The target is MafB, a bacterial protein, and this sequence may represent just one of its domains: MPEKTVVNQPVGLGSTGRTIPNNLNEKLAMEQALSNPAVGRSLDIPMTDSRWPASDGWVKMSQNINGIEIHYLRNTNTGAVDDFKFK

The site is a helix and its flanking loops, together with a nearby stretch of strand and loop. Against it sits a 64-residue minibinder, which starts as: QSVYERFFLWLRSKGVSRRMANMVLGTAKQTVRDTGKSPEVIIARLKRIIEAEPNKKFYYSYDD

Predicted starting complex, target first:
Amino acid sequence: MPEKTVVNQPVGLGSTGRTIPNNLNEKLAMEQALSNPAVGRSLDIPMTDSRWPASDGWVKMSQNINGIEIHYLRNTNTGAVDDFKFK
Amino acid sequence: QSVYERFFLWLRSKGVSRRMANMVLGTAKQTVRDTGKSPEVIIARLKRIIEAEPNKKFYYSYDD
Repeated sequence: MPEKTVVNQPVGLGSTGRTIPNNLNEKLAMEQALSNPAVGRSLDIPMTDSRWPASDGWVKMSQNINGIEIHYLRNTNTGAVDDFKFK
Repeated sequence: QSVYERFFLWLRSKGVSRRMANMVLGTAKQTVRDTGKSPEVIIARLKRIIEAEPNKKFYYSYDD
């Protein structure tokens, strides 16, 4: 059963990775990524999950904050973000 | 004393280990570089998050 990740985000199969930080540095890195999603780098990886269709504007994004790799999704048409996780 | 040196000492005063405090400084510095916001603004936000953290195990790295 896929895990639902956030009550106020688009609903789907949940996170595709770890969402729970292991220490203070990871917690702060995730908080930073959540606060500044536009500074991330788009990944050239196709969207394959129908919850976030590329045709609606969804792209995969990445930030690396002090060695902590965080991936998420961003809708380039609306600015919405979803599915933040550690990698 | 730079703003980062003061932040390090503040982290230590809250019980954050030396190793974890150094990691947090690195994160703060990169956030400033990536956002262009002032160090004082970034540090103030991080202090609020840290003071709200209930799990004090987070204050240590694995190797502390």

On the target, Pro21, Asn22 and Asn23 lead into the helix, which presents Leu24, Asn25, Lys27, Leu28, Glu31 and Gln32. Asn64, Ile65 and Asn66 lie alongside.

All structures and outcomes here are computed, and none has been checked by experiment. Each mutant is made from and compared with the template, meaning the best design so far, and its mutations are kept only if it does better.

## Mutant 1: position 50

Problem. Ile50, in binder helix 3, rests against target Leu24 and Leu28. What does Ile50Val do?

Solution. Predicted binding is reduced. Valine reaches Leu24 but not Leu28, suggesting that isoleucine's extra carbon helps fill this hydrophobic patch.

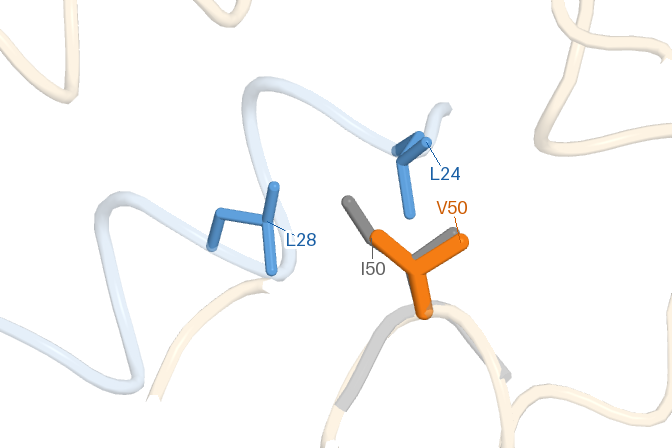
Ile50Val beside target Leu24 and Leu28, with the old side chain gray, the new one orange and target residues blue. Throughout, dashed lines are the polar contacts of just the one model drawn; a bond that most other predictions lack is treated as absent in the text.

## Mutant 2: position 1

Problem. The binder's first residue makes no lasting contact with the target. How does Gln1Leu fare?

Solution. Predicted affinity rises, and this mutant becomes the template. Leucine makes no lasting contact either, so the interface offers no explanation.

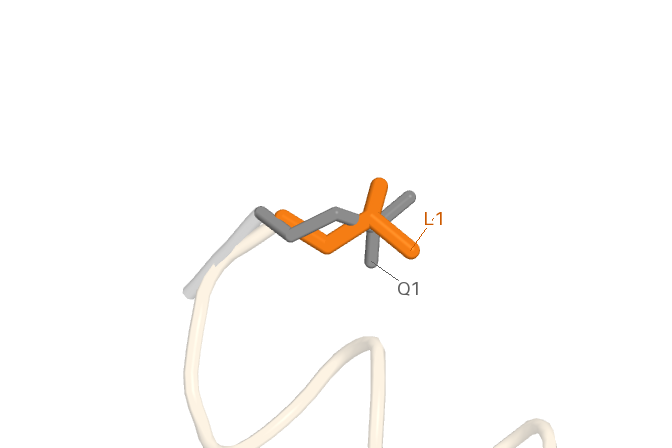
Gln1Leu, with no target residue near enough to show.

## Mutant 3: position 53

Problem. Glu53, in a binder loop, lies against target Lys27 and forms a salt bridge with it. What follows from Glu53Asp?

Solution. Predicted affinity falls sharply. Aspartate keeps both interactions, although binder Phe58 loses target Asn22. Perhaps the shorter side chain pulls the loop out of place to reach the lysine.

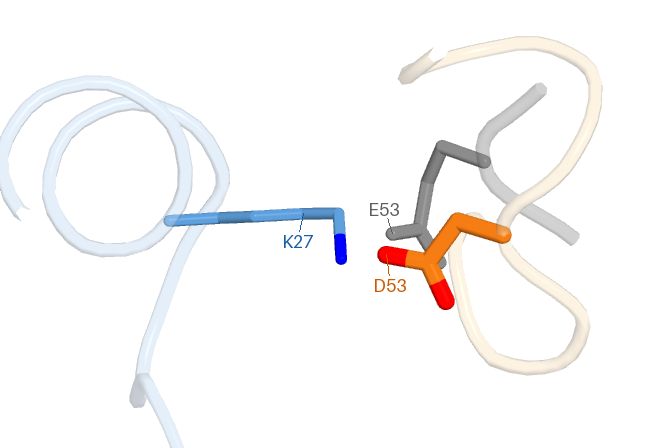
Glu53Asp next to target Lys27.

## Mutant 4: positions 30, 45, 49 and 58

Problem. Binder Gln30 hydrogen-bonds to the target backbone at Asn64 and Asn66, and Arg45 to target Gln32. Binder Ile49 touches target Lys27, Leu28 and Glu31, while Phe58 covers target Pro21 through Leu24 and Lys27. What about Gln30Met/Arg45Tyr/Ile49Leu/Phe58Tyr?

Solution. It is strongly disfavored by the calculation, which cannot place the binder reliably. Methionine cannot supply glutamine's hydrogen bonds, but no single mutation can be blamed.

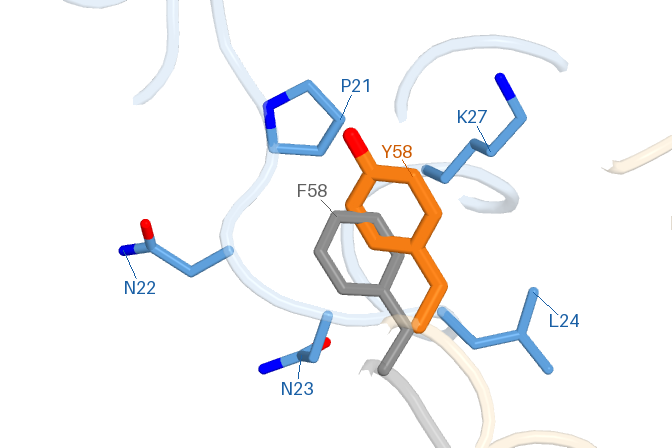
Phe58Tyr with target Pro21 through Leu24 and Lys27.

## Mutant 5: position 53

Problem. Glu53Lys reverses the charge of the binder residue paired with target Lys27. What should we expect?

Solution. Predicted binding is greatly reduced. The new lysine leaves the target, binder Pro54 meets Lys27 instead, and binder Ile50 loses target Leu28. Replacing attraction with repulsion is the likely cause.

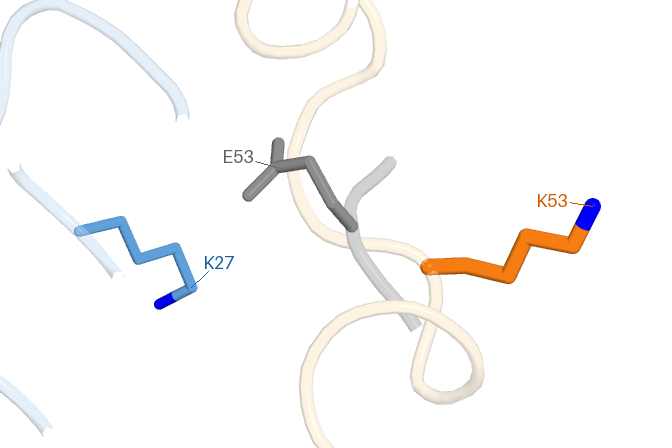
Glu53Lys and target Lys27.

## Mutant 6: positions 23, 24, 45 and 58

Problem. In binder helix 2, Met23 touches target Asn25, and Val24 meets target Leu24 and Leu28. Binder Arg45 bonds to target Gln32, and Phe58 covers the target's Pro21 loop. How does Met23Phe/Val24Ala/Arg45Glu/Phe58Tyr compare?

Solution. It comes out far behind in the prediction. Binder Phe23 keeps methionine's contacts, but Ala24 and Glu45 only graze the target. Tyr58 gains a hydrogen bond to the backbone of target Pro21 while losing the backbone bond to Leu24. Thinner packing may contribute, though the effects cannot be separated.

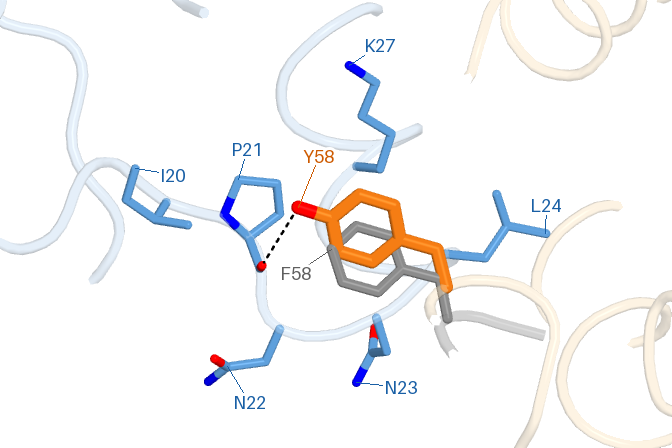
Phe58Tyr with target Ile20 through Leu24 and Lys27.

## Mutant 7: position 58

Problem. Besides covering the target's Pro21 loop, binder loop residue Phe58 forms a backbone-to-backbone hydrogen bond with target Leu24. What happens with Phe58Trp?

Solution. Predicted affinity falls. Tryptophan keeps most of the packing but loses target Asn22 and that hydrogen bond. Its larger ring system may hold the backbones apart.

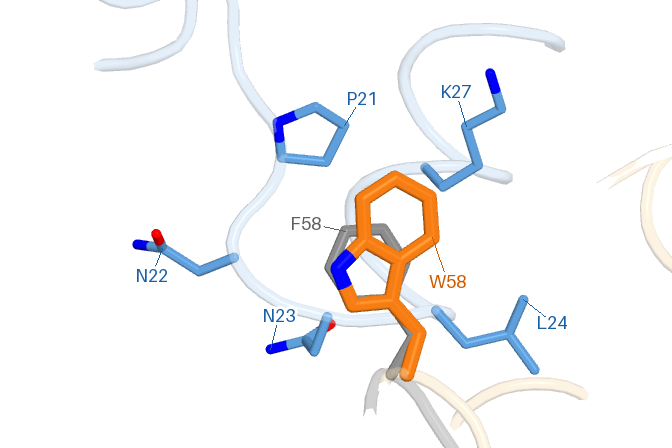
Phe58Trp beside target Pro21 through Leu24 and Lys27.

## Mutant 8: positions 23, 24, 30 and 34

Problem. Along binder helix 2, Met23 meets target Asn25, Val24 the target's two leucines, and Gln30 target Asn64 through Asn66, while Asp34 brushes target Val39. What does Met23Ser/Val24Arg/Gln30Val/Asp34Asn do?

Solution. Predicted binding is greatly reduced, and no dependable arrangement emerges. Putting a charged arginine against leucines is one plausible cost among several.

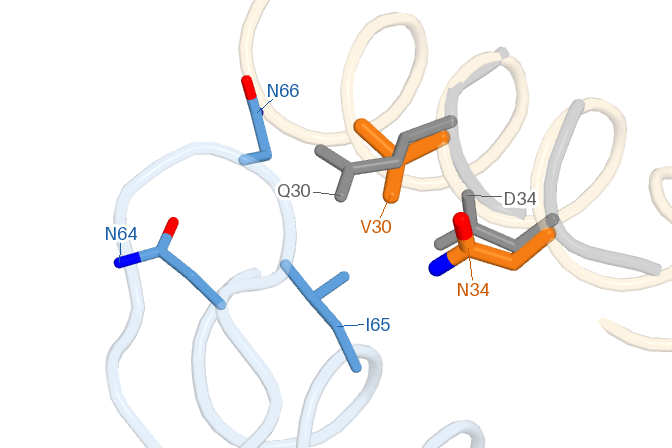
Gln30Val/Asp34Asn overlaid on the template's pose, with target Asn64, Ile65 and Asn66.

## Mutant 9: position 58

Problem. Phe58Met replaces the binder ring lying on target Pro21 through Leu24 and Lys27 with an unbranched chain. Where does that leave us?

Solution. Predicted binding is improved, and Met58 enters the template. It preserves phenylalanine's contacts, including the backbone hydrogen bond, and binder Glu53 now touches target Leu24. Flexible methionine probably follows this surface more comfortably.

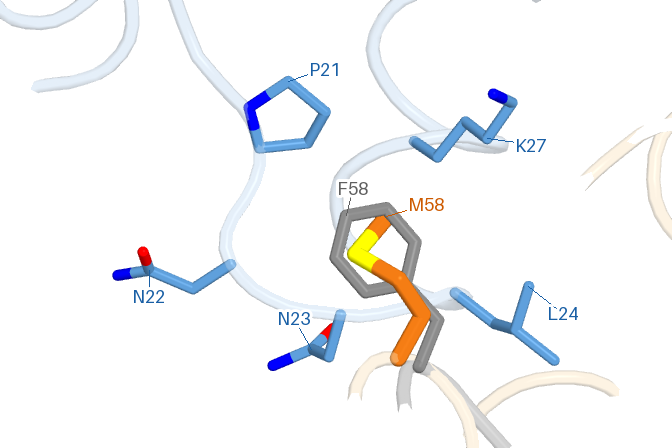
Phe58Met beside target Pro21 through Leu24 and Lys27.

## Mutant 10: position 31

Problem. Thr31, in binder helix 2, leans on target Gln32. What is the effect of Thr31Lys?

Solution. It is disfavored by the calculation. Lysine adds hydrogen bonds to target Gln32 and the Leu28 backbone, and both it and binder Arg45 form salt bridges with target Glu31. However, Arg45 loses its bond to Gln32, and binder Ile50 loses Leu28. Exposed polar contacts compete with water and may not repay those losses.

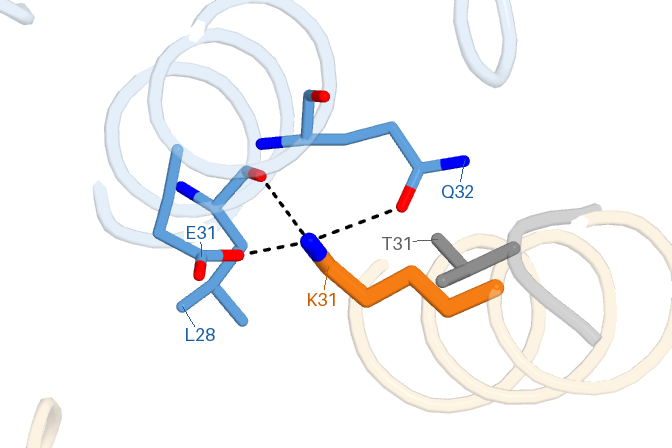
Thr31Lys among target Leu28, Glu31 and Gln32.

## Mutant 11: positions 45, 46, 50 and 58

Problem. Binder Arg45 bonds to target Gln32 and Ser35, Leu46 and Ile50 share target Leu28, and Met58 covers the target's Pro21 loop. How does Arg45Leu/Leu46Lys/Ile50Val/Met58Leu fare?

Solution. Predicted affinity falls steeply. Binder Lys46 and Val50 keep the old contacts, but Leu45 disengages and Leu58 misses target Pro21 and Lys27. Several losses probably add up.

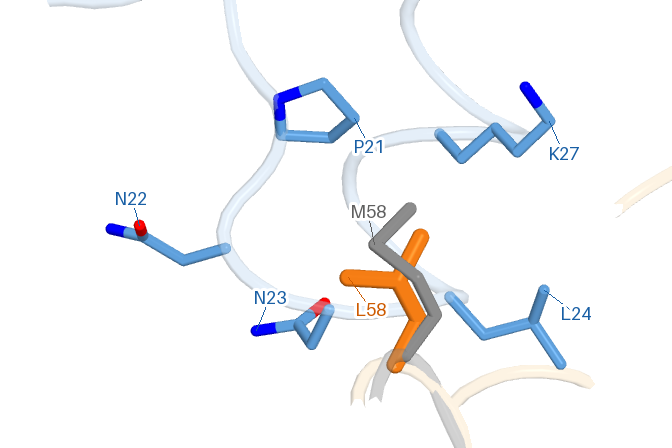
Met58Leu with target Pro21 through Leu24 and Lys27, the template overlaid on the mutant's pose.

## Mutant 12: position 58

Problem. Binder Met58 spans target Pro21 through Leu24 and Lys27. What does Met58Leu do alone?

Solution. The mutant comes out behind in the prediction. The backbone hydrogen bond survives, but leucine again misses Pro21 and Lys27, and binder Glu53 loses target Leu24. Shape and reach seem to matter beyond hydrophobicity.

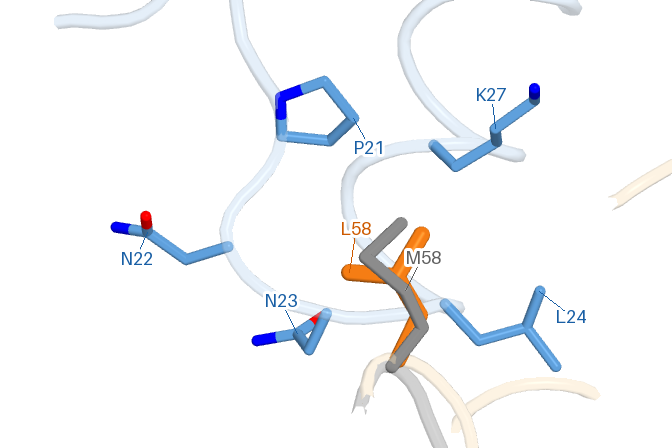
Met58Leu beside target Pro21 through Leu24 and Lys27.

## Mutant 13: position 20

Problem. Met20, in binder helix 2, lies across target Asn23, Leu24 and Asn25. What comes of Met20Lys, another long, flexible side chain?

Solution. Predicted binding is greatly reduced, and the binder's placement becomes uncertain. Burying a charge is probably costly here, especially near the start of the target helix, which carries partial positive charge.

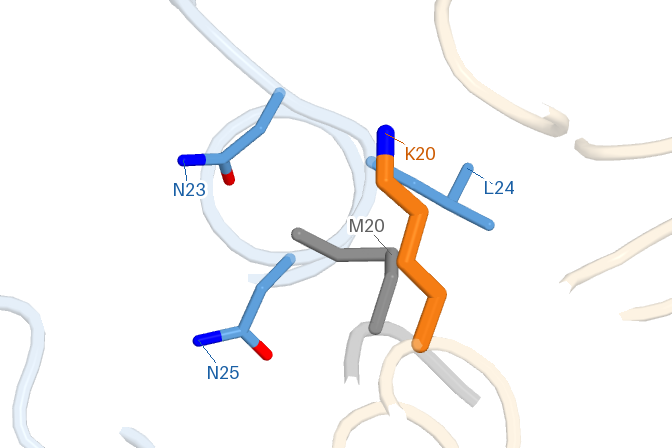
Met20Lys with target Asn23, Leu24 and Asn25.

## Mutant 14: positions 20, 27, 34 and 53

Problem. Binder Met20 covers target Asn23 through Asn25, and Thr27 hydrogen-bonds to target Asn25 and Asn66. Binder Asp34 skims target Asn36, and Glu53 pairs with target Lys27. What about Met20Asn/Thr27Tyr/Asp34Val/Glu53Gln?

Solution. The calculation strongly disfavors it. Binder Tyr27 packs broadly, reaching target Ala29 and Ile65, but Asn20 retains only target Leu24, Val34 has no lasting contact, and the salt bridge disappears. The losses apparently outweigh the added packing.

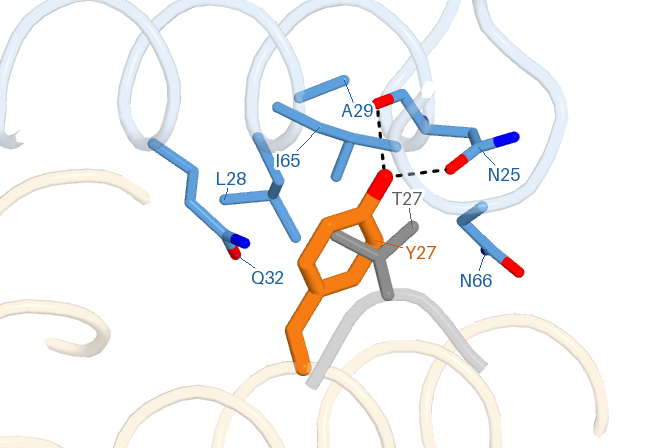
Thr27Tyr among target Asn25, Leu28, Ala29, Gln32, Ile65 and Asn66.

## Mutant 15: position 16

Problem. Val16, in a binder loop, touches target Leu24. What happens with Val16Tyr?

Solution. Predicted affinity falls a long way. Tyrosine finds no stable partner. Although binder Tyr59 gains target Asn23, Met20 loses target Asn23 and Asn25, and Ile49 loses target Lys27. The ring may be too bulky for valine's space, shifting its neighbors.

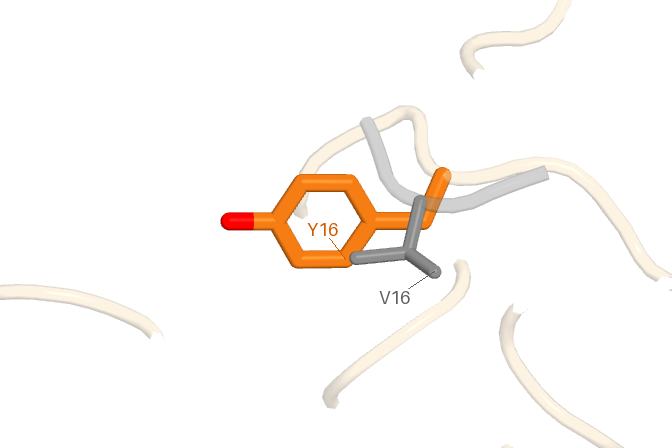
Val16Tyr, with the template overlaid on the mutant's pose and no target residue near enough to show.

## Mutant 16: positions 20, 30, 45 and 49

Problem. Binder Met20 and Ile49 rest on the start and middle of the target helix, while Gln30 and Arg45 hydrogen-bond to the target's Asn64 segment and Gln32, respectively. How does Met20Phe/Gln30Lys/Arg45Tyr/Ile49Val compare?

Solution. It finishes far behind in the prediction. The modelled complex is too uncertain for its contacts to tell us why.

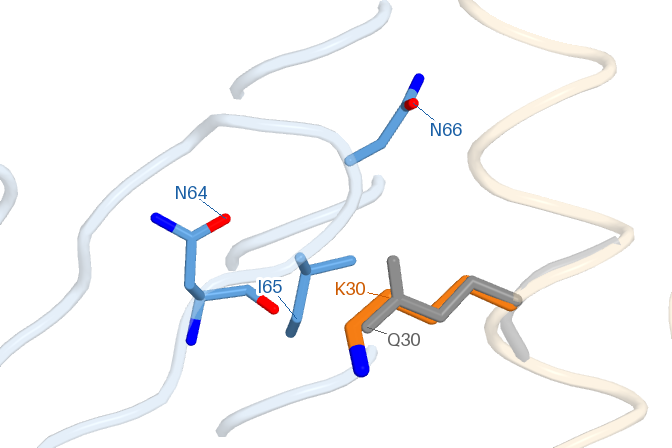
Gln30Lys overlaid on the template's pose, with target Asn64, Ile65 and Asn66.

## Mutant 17: positions 3, 46, 56 and 62

Problem. Leu46, in binder helix 3, touches target Leu28. Binder Val3 in helix 1 and loop residues Lys56 and Tyr62 have no lasting target contact. What does Val3Ala/Leu46Asn/Lys56Arg/Tyr62Pro do?

Solution. It is favored by the calculation and becomes the template. Binder Asn46 still meets Leu28, Pro62 grazes target Asn23, and Val24 gains target Asn25, while Ala3 and Arg56 stay off the interface. These small shifts neither clearly explain the gain nor single out a mutation.

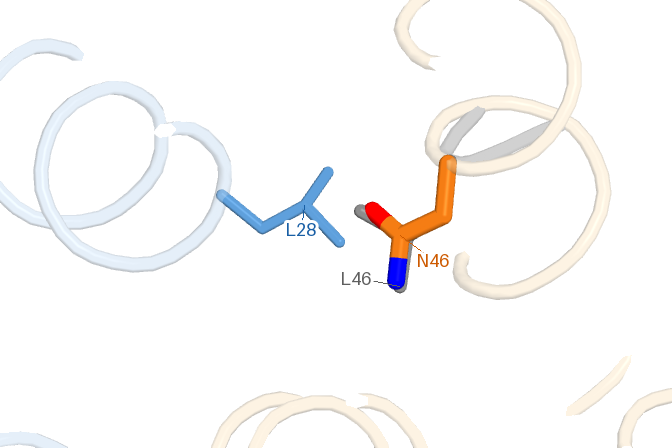
Leu46Asn next to target Leu28.

## Mutant 18: positions 31, 53, 58 and 59

Problem. Binder Thr31 meets target Gln32, Glu53 pairs with target Lys27, Met58 covers the target's Pro21 loop, and Tyr59 touches target Leu24. What follows from Thr31Tyr/Glu53Thr/Met58Gly/Tyr59Asn?

Solution. Predicted binding is reduced. Binder Thr53 touches Leu24 but offers no salt bridge, and Gly58 loses contact. New hydrogen bonds, from Tyr31 to target Ser35 and from Asn59 to the backbone of target Leu24, may partly compensate.

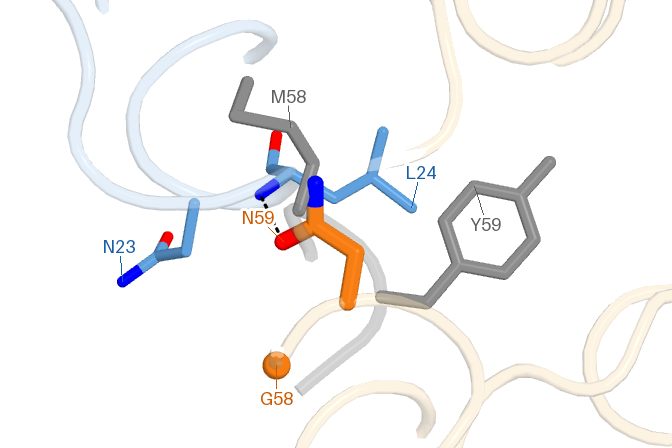
Met58Gly/Tyr59Asn with target Asn23 and Leu24, the template overlaid on the mutant's pose.

## Mutant 19: position 31

Problem. Thr31Ile makes the binder side chain against target Gln32 larger and nonpolar. What should we expect?

Solution. Predicted binding is essentially unchanged, so the template keeps threonine. Isoleucine also rests on Gln32, with small gains and losses elsewhere, suggesting that the hydroxyl is dispensable.

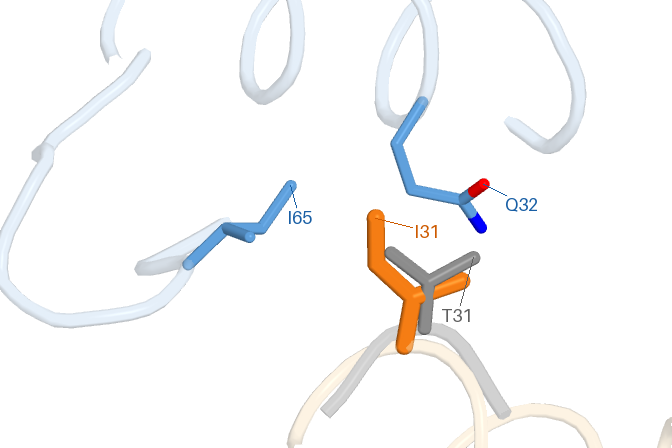
Thr31Ile with target Gln32 and Ile65.

## What the target wants

The best design is mutant 17, far ahead of the start in the prediction. It carries Gln1Leu/Val3Ala/Leu46Asn/Lys56Arg/Phe58Met/Tyr62Pro and reads: LSAYERFFLWLRSKGVSRRMANMVLGTAKQTVRDTGKSPEVIIARNKRIIEAEPNRKMYYSPDD

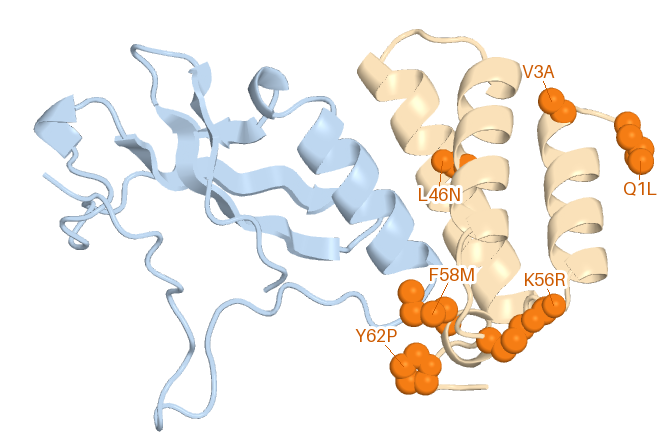
The final complex, with the target pale blue, the binder pale orange and side chains that differ from the start as orange spheres.

The predictions favor a closely fitted hydrophobic cover for target Leu24 and Leu28, built from binder Val16, Met20, Val24, Ile49 and Ile50. Single mutations argue against a bulky ring at 16, a positive charge at 20 and a shorter side chain at 50. Binder position 46 can accept asparagine, at least with its accompanying mutations.

At binder position 58, the calculation prefers methionine to phenylalanine, tryptophan and leucine, apparently rewarding a flexible chain that reaches target Pro21 and Lys27 while preserving the backbone bond to Leu24. At binder position 53 it favors glutamate opposite target Lys27, where both length and charge seem to count.

Binder Thr27, Gln30 and Arg45 supply hydrogen bonds to target Asn25, Asn64, Asn66 and Gln32. The predictions favor keeping them, although they are only ever changed in combination with other positions. Binder position 31 accepts threonine or isoleucine, while lysine there illustrates a trade the calculation disfavors: new polar contacts gained at the expense of the existing fit.